The starting design is a 65-residue minibinder that lays its third helix along the target, with its second helix supporting one edge. The target is a predicted PIN-domain nuclease from Actinomycetes, possibly part of a toxin-antitoxin system.

Target sequence: MRFLADKNISVRLCDHLRAAGHDAVHVDHVGLYDAGDADLLEHARFDQRVVVSAFTDFGLLLAAQRSYGPSVLLTREISVAPAAVLADYFLAHLDLVAHDLRQGAIVAFGAHGIRVRRLPLG

Starting binder sequence: MSEELEELFEKFVEENREELKKKDEDELTKLGYKFIEELEKKEGKELSPEEKAYFVVGLFVAVAR

This is the structural model for those sequences.
């Protein structure tokens, strides 16, 4: 699966995802480190990538645009885990949400469960 | 995560909280997986990759409080 990691995501997480065979890039490595949230979403939509972020106002932007994408994966509270542990969580749960992510969704990974909100919001 | 696994997780954290807070990231990760292995032996069943990931991630979340 193709991912674009926001600046609040460790580059090491991207390294782990790539080692597992995913196409993960970090905003720092594609010249988007200082991009605003709207520009980040537009780039991800154009490049067909799922945005990965620890926290976000992306829901508000996607709702205002009534957008069908890009999909977003939120790490929220589990972002306190080391990149290797967080990667294990990602890889263990990705198949469960892969269909939703391909169709357009905001997925929140949590310590107590996974929440899915299909796009468009609202 | 199953209700049974959540109860075992909560008991483990509650009984060991002060010890867990003293561990660095590598130690805590190894302990989490070691506890899972011991639980699998005791229960005679394998936890799914999803259940193992919940436990280890949850351990970091619980300790960070």

Along the binder's third helix, E50, A53, Y54, V56, V57, F60 and V61 cover a largely nonpolar patch of the target that includes I78, V85, Y89 and A92. From the second helix, E25, T29 and Y33 meet the target's P82, V85 and D88, respectively. All structures and outcomes here are model predictions, untested by experiment. Each variant is compared with the parent sequence, meaning the best design so far.

## Threonine at 53

The binder's A53 rests against the target's Y89. Is A53→T neutral for binding? No, it is predicted to be beneficial, and T53 joins the parent sequence.

Threonine keeps the Y89 contact and reaches the target's D88, while the binder's E50 now touches L96. A slightly larger side chain probably fills space that alanine leaves empty.

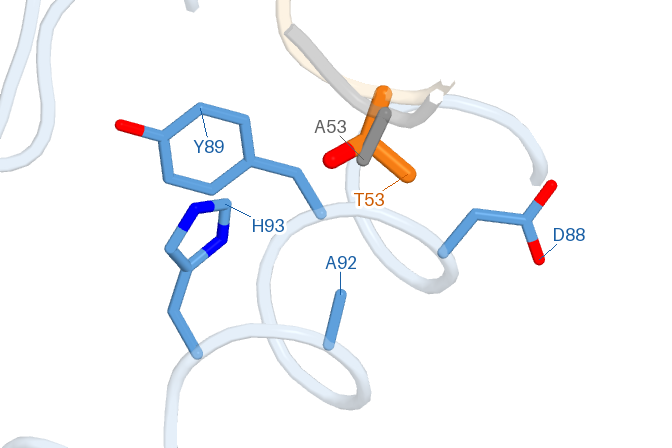
A53→T beside the target's D88 and Y89, with the old side chain in gray, the new one in orange and target residues in blue. Each close-up shows one of several predicted models, with close polar atoms joined by dashes; only those that persist from model to model count as bonds in the text.

## Tyrosine at 60

The binder's F60 lies over the target's A81 and P82. Does F60→Y bring a gain, a loss or no change? A predicted loss, so F60 stays.

Tyrosine touches the same residues, but the binder's T29 loses the target's V85 and E50 loses L96. The added hydroxyl may make the ring too long for this spot and shift the binder.

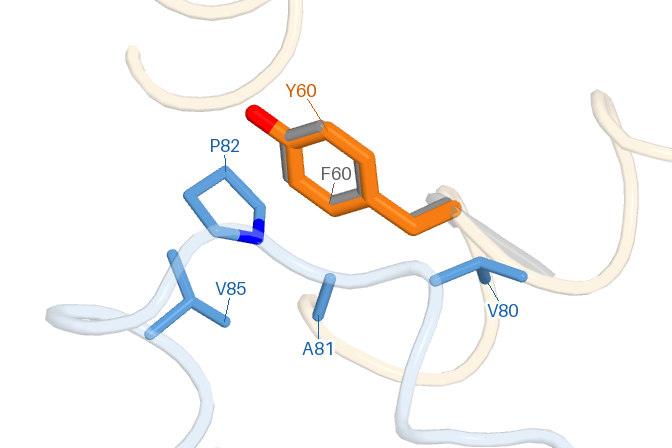
F60→Y near the target's A81, P82 and V85.

## Tyrosine at 61

The binder's V61 nestles against the target's E77, I78 and A111. Does the V61→Y variant outperform the parent sequence? No, it is predicted to underperform badly, and V61 is kept.

The variant cannot be placed reliably on the target, so there are no new contacts to read. A space that suits valine may simply be too tight for an aromatic ring.

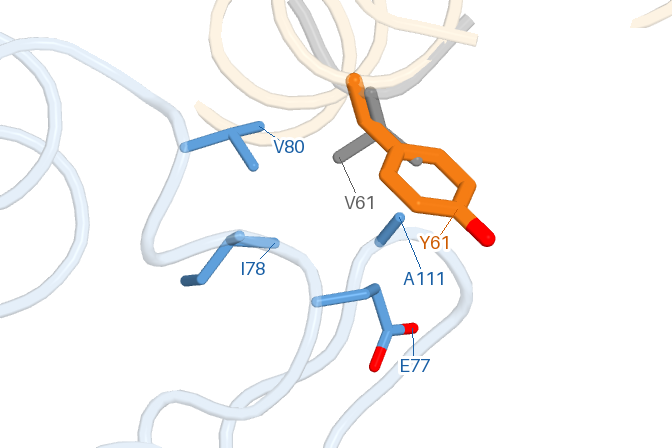
V61→Y with the target's E77, I78 and A111.

## Leucine at 25

On the binder's second helix, E25 leans on the target's P82. Does E25→L make the binder stickier? No, it is predicted to be much less sticky, and E25 remains.

Leucine might seem a natural partner for proline, yet the binder's position becomes uncertain. This edge may prefer a polar side chain, though the contacts do not explain so large a drop.

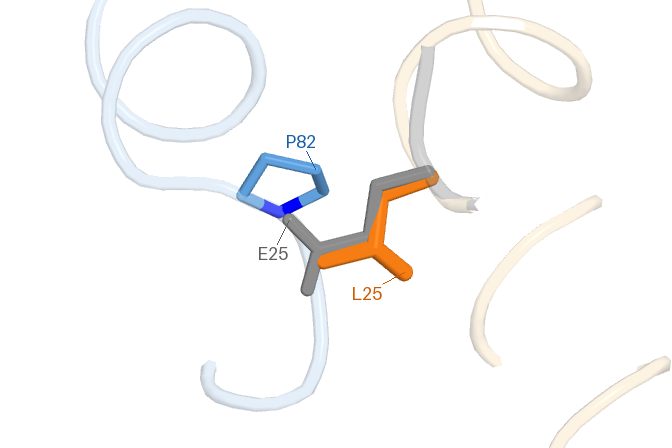
E25→L next to the target's P82.

## Histidine at 60

F60→H puts a smaller, more polar ring where the binder's phenylalanine covers the target's A81 and P82. Would you rate it positive, negative or null for affinity? Null, by the prediction, so the parent sequence keeps F60.

Histidine holds those contacts and also touches the target's V85. Taken with the tyrosine result, this suggests that the site tolerates some polarity as long as the ring is no longer than phenylalanine's.

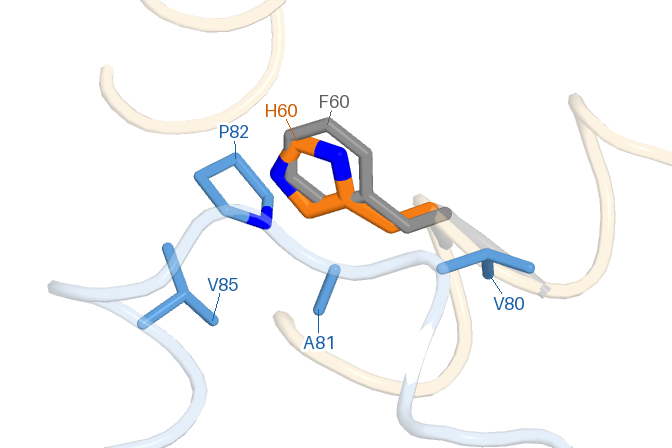
F60→H near the target's A81, P82 and V85.

## Leucine at 64

Near the binder's C-terminus, A64 sits against the target's V80. Is A64→L a neutral change? No, it is predicted to be detrimental, and alanine stays.

Despite its size, leucine only grazes V80. The helix probably passes close enough here for a methyl group to fit, while a longer side chain has to turn away.

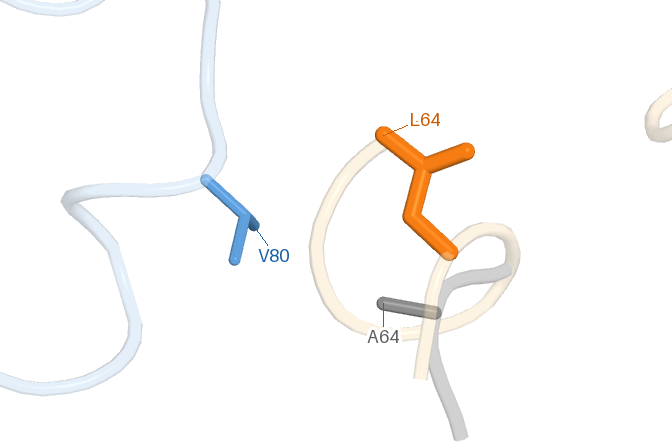
A64→L beside the target's V80.

## Isoleucine at 50

The binder's E50 lies along the target's H93 and L96. Gain, loss or no change from E50→I? Essentially no change is predicted, and the parent sequence stands.

Isoleucine keeps those contacts and adds the target's A92. That a nonpolar residue does about as well suggests that glutamate contributes mainly through its carbon stem, with little help from its charge.

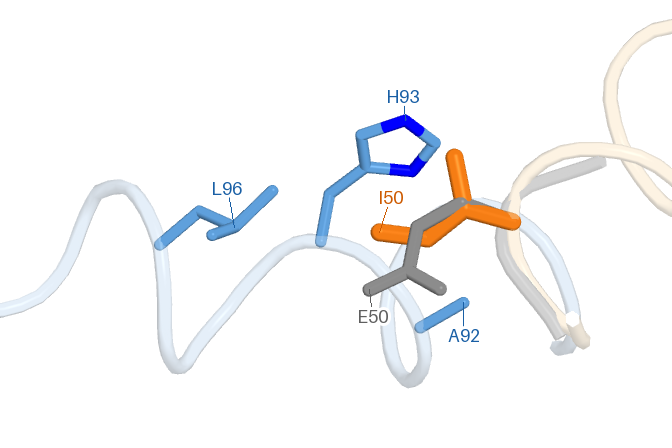
E50→I with the target's A92, H93 and L96.

## Histidine at 54

The binder's Y54 touches the target's Y89, H93, A111 and G113, and hydrogen-bonds to H93. Does the Y54→H variant bind better than the parent sequence? Yes, it is predicted to outperform it, and H54 is carried forward.

Histidine stays against Y89, meets the target's H112 and forms a hydrogen bond to the backbone of A111 in place of the one to H93. A ring NH is a good donor for a backbone carbonyl, and this bond may anchor the binder better than tyrosine's wider spread of contacts.

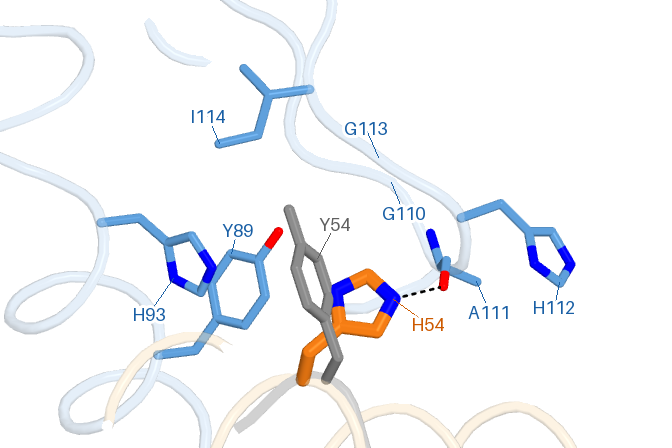
Y54→H among the target's Y89, H93, A111 and H112.

## Arginine at 49 and lysine at 50

The binder's P49 just brushes the target's A92, and E50 rests on H93 and L96. Do P49→R and E50→K together make the binder stickier? Yes, the prediction is stickier, and both enter the parent sequence.

R49 settles against A92. K50 lies along A92, H93 and L96, hydrogen-bonds to the backbone of A92 and forms a salt bridge with the target's D95. These gains appear to outweigh the loss of the hydrogen bond from the binder's Y33 to D88, although this variant alone cannot say which mutation is responsible.

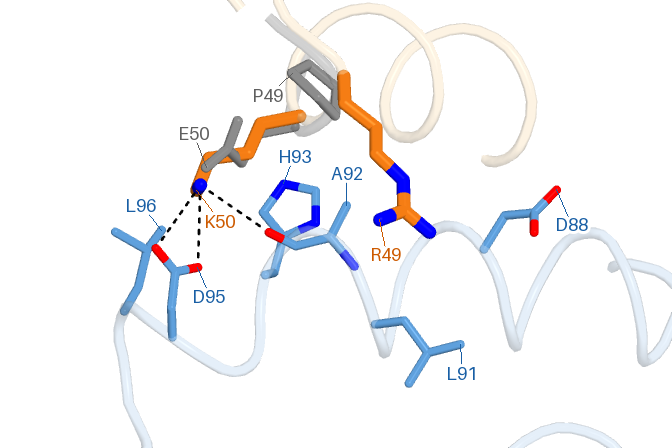
P49→R and E50→K facing the target's A92, H93, D95 and L96.

## Tryptophan at 54

The binder's H54 touches the target's Y89 and hydrogen-bonds to the backbone of A111. Is H54→W positive, negative or null for predicted affinity? Positive, most likely, and W54 is adopted.

Tryptophan keeps both interactions, while the binder's T29 slips off the target's V85. The contacts alone do not explain the gain. One plausible reading is that the indole retains a ring NH for the backbone bond while burying more nonpolar surface.

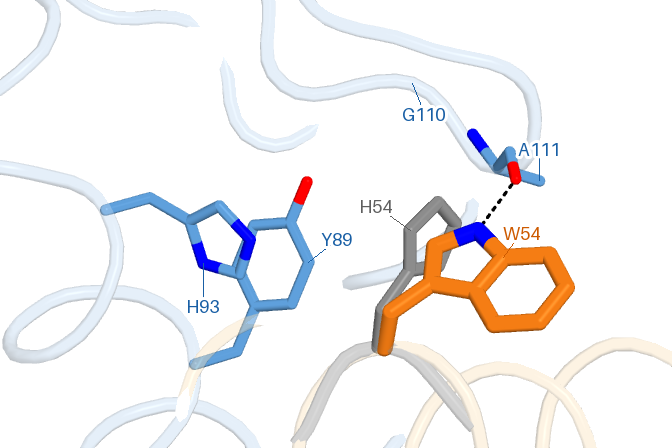
H54→W with the target's Y89 and A111.

## Aspartate at 25 and histidine at 54

The binder's E25 touches the target's P82, and W54 spans Y89 and the backbone of A111. Is the combination of E25→D and W54→H neutral? No, it is computed to be detrimental, and neither mutation is kept.

Both new residues preserve the old contacts, and the binder's T29 and V61 even regain the target's V85 and A111, respectively. Since histidine has already fared worse than tryptophan at 54, that reversal could account for the loss. The effect of D25 cannot be separated out here.

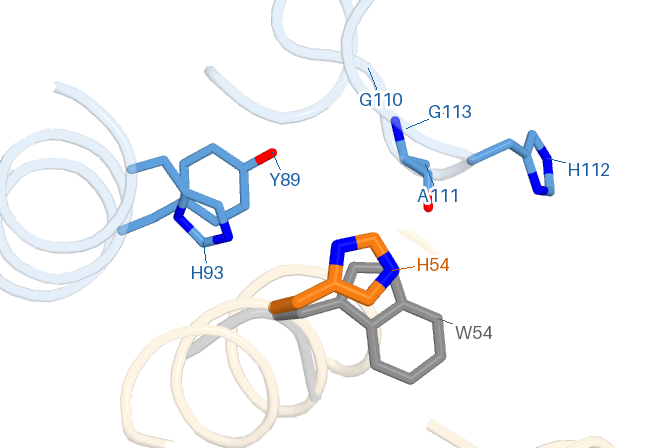
W54→H, one of this variant's two mutations, with the target's Y89 and A111.

## Aspartate at 50

The binder's K50 runs along the target's A92, H93 and L96, bonding to the A92 backbone and pairing with D95. Does K50→D give a gain, a loss or no change? A large predicted loss, so K50 stays.

Aspartate retains only H93, with which it makes a backbone hydrogen bond, and the binder's T53 picks up A92. The short side chain gives up the salt bridge and the reach to L96, and its negative charge probably repels D95.

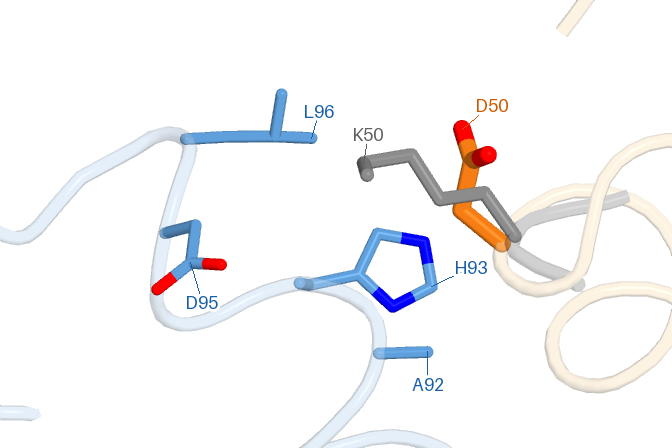
K50→D near the target's A92, H93, D95 and L96.

## Leucine at 50

K50→L removes the binder's charge where lysine meets the target's A92, H93, D95 and L96. Does this variant outperform the parent sequence? No, it is expected to underperform, and lysine is retained.

Leucine still covers A92, H93 and L96, but the salt bridge and backbone hydrogen bond vanish, and the binder's W54 loses Y89. Nonpolar contact seems to supply only part of what this site rewards, with lysine's amino group adding the rest.

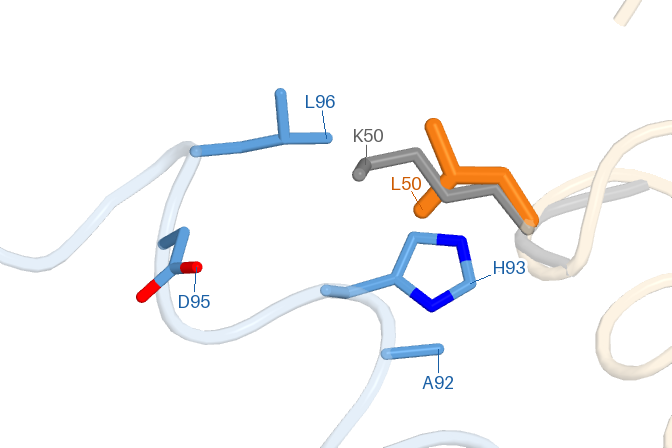
K50→L near the target's A92, H93, D95 and L96.

## Proline at 49

The binder's R49 rests on the target's A92. Does restoring the starting residue with R49→P make the binder stickier? No, the two are predicted to be about equally sticky, and the parent sequence keeps R49.

Proline makes only glancing contact with A92, and the binder's W54 loses Y89, at little apparent cost. With arginine dispensable, the earlier gain from the paired mutations probably comes mostly from K50.

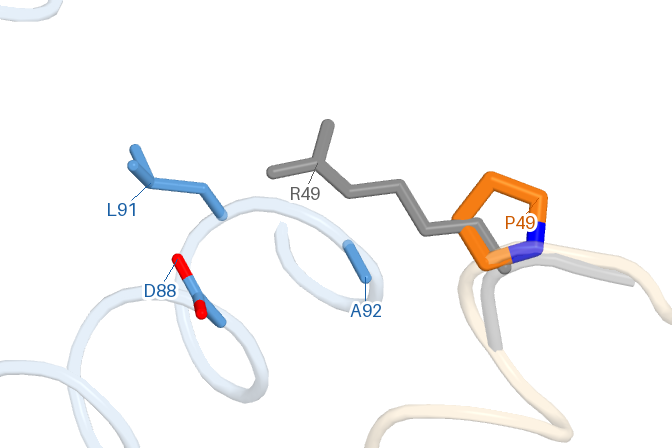
R49→P beside the target's A92.

## Aspartate at 25 and isoleucine at 56

The binder's E25 touches the target's P82, while V56 now only skims V85. How would you rate E25→D with V56→I: positive, negative or null? Most likely null for predicted affinity, so neither is carried forward.

D25 keeps P82, I56 makes fuller contact with V85, and the binder's V61 reaches A111. Both conservative mutations appear to be tolerated, though opposite effects could be cancelling.

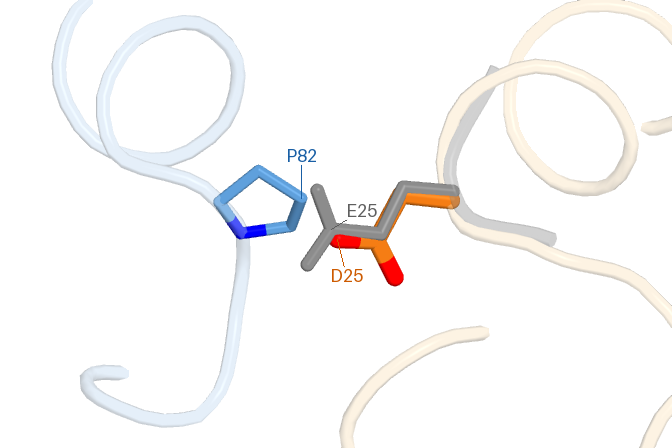
E25→D, one of this variant's two mutations, next to the target's P82.

## Tyrosine at 56

V56→Y places an aromatic ring where the binder's valine lightly touches the target's V85. Is that neutral for binding? No, it is predicted to be strongly detrimental, and V56 remains.

Tyrosine gets no better hold on V85. The binder's F60 loses that residue, although V61 gains A111. The ring probably finds no room here and disturbs its neighbors, whereas the smaller isoleucine appears to fit.

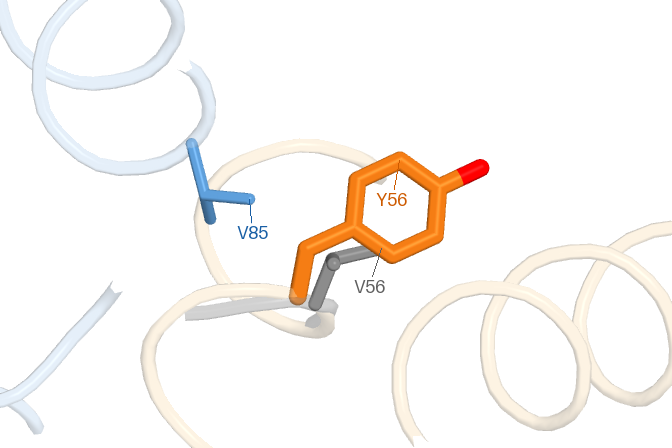
V56→Y beside the target's V85.

## Leucine at 53

The binder's T53 sits against the target's D88 and Y89. Gain, loss or no change from T53→L? The prediction is a large loss, and threonine stays.

Leucine touches the same residues and the binder's V61 gains A111, but V57 and F60 both lose the target's V85. The extra bulk may prop the helix away from the surface. Alanine seems to underfill this space and leucine to overfill it.

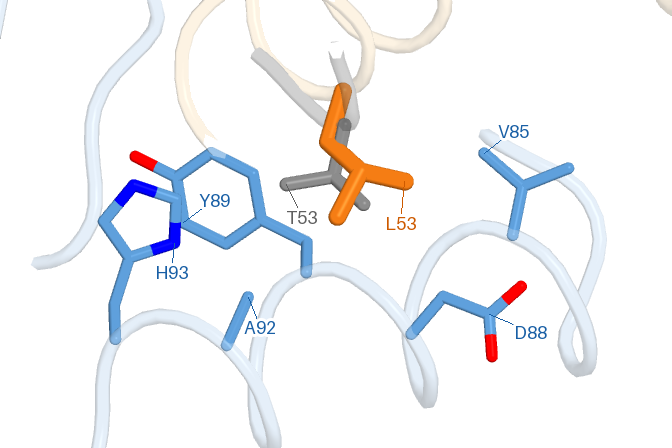
T53→L among the target's V85, D88 and Y89.

## What the predictions favor

The best design overall carries P49→R, E50→K, A53→T and Y54→W. It is predicted to bind far better than the starting design, with a confidently modelled interface.

Final binder sequence: MSEELEELFEKFVEENREELKKKDEDELTKLGYKFIEELEKKEGKELSRKEKTWFVVGLFVAVAR

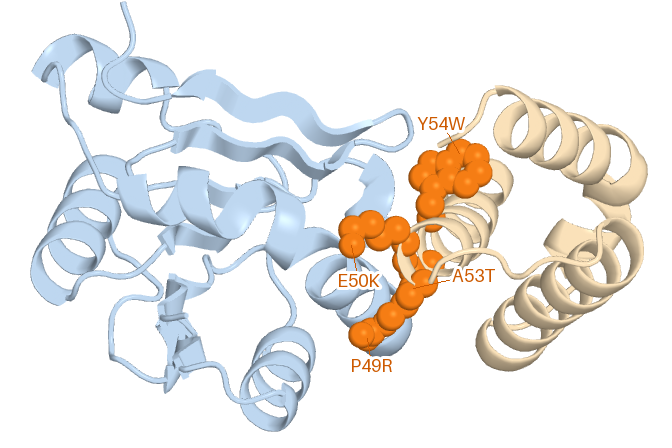
The whole final complex, with the target in pale blue, the binder in pale orange and the side chains that differ from the start as orange spheres.

The predictions favor a helix with closely fitted side chains in the middle and polar anchors nearby. Binder position 50 does best with lysine, long enough to lie along the target's A92, H93 and L96 and positively charged to pair with D95. Position 54 favors tryptophan, a broad ring that meets Y89 and can hydrogen-bond to the backbone of A111. Position 53 suits the modest size of threonine against D88 and Y89.

The binder's V57, F60, V61 and A64 cover the target's nonpolar stretch from I78 to V85, though V57 is never varied. Position 60 accepts phenylalanine or histidine, 56 appears to accept valine or isoleucine, and 49 takes arginine or proline. At 25, an acidic residue is the safer choice beside P82.

The predictions argue against aspartate at 50, leucine at 25, and added bulk in the form of leucine at 53 or 64 or tyrosine at 56, 60 or 61. Across much of this surface, a snug fit appears to matter more than a larger side chain.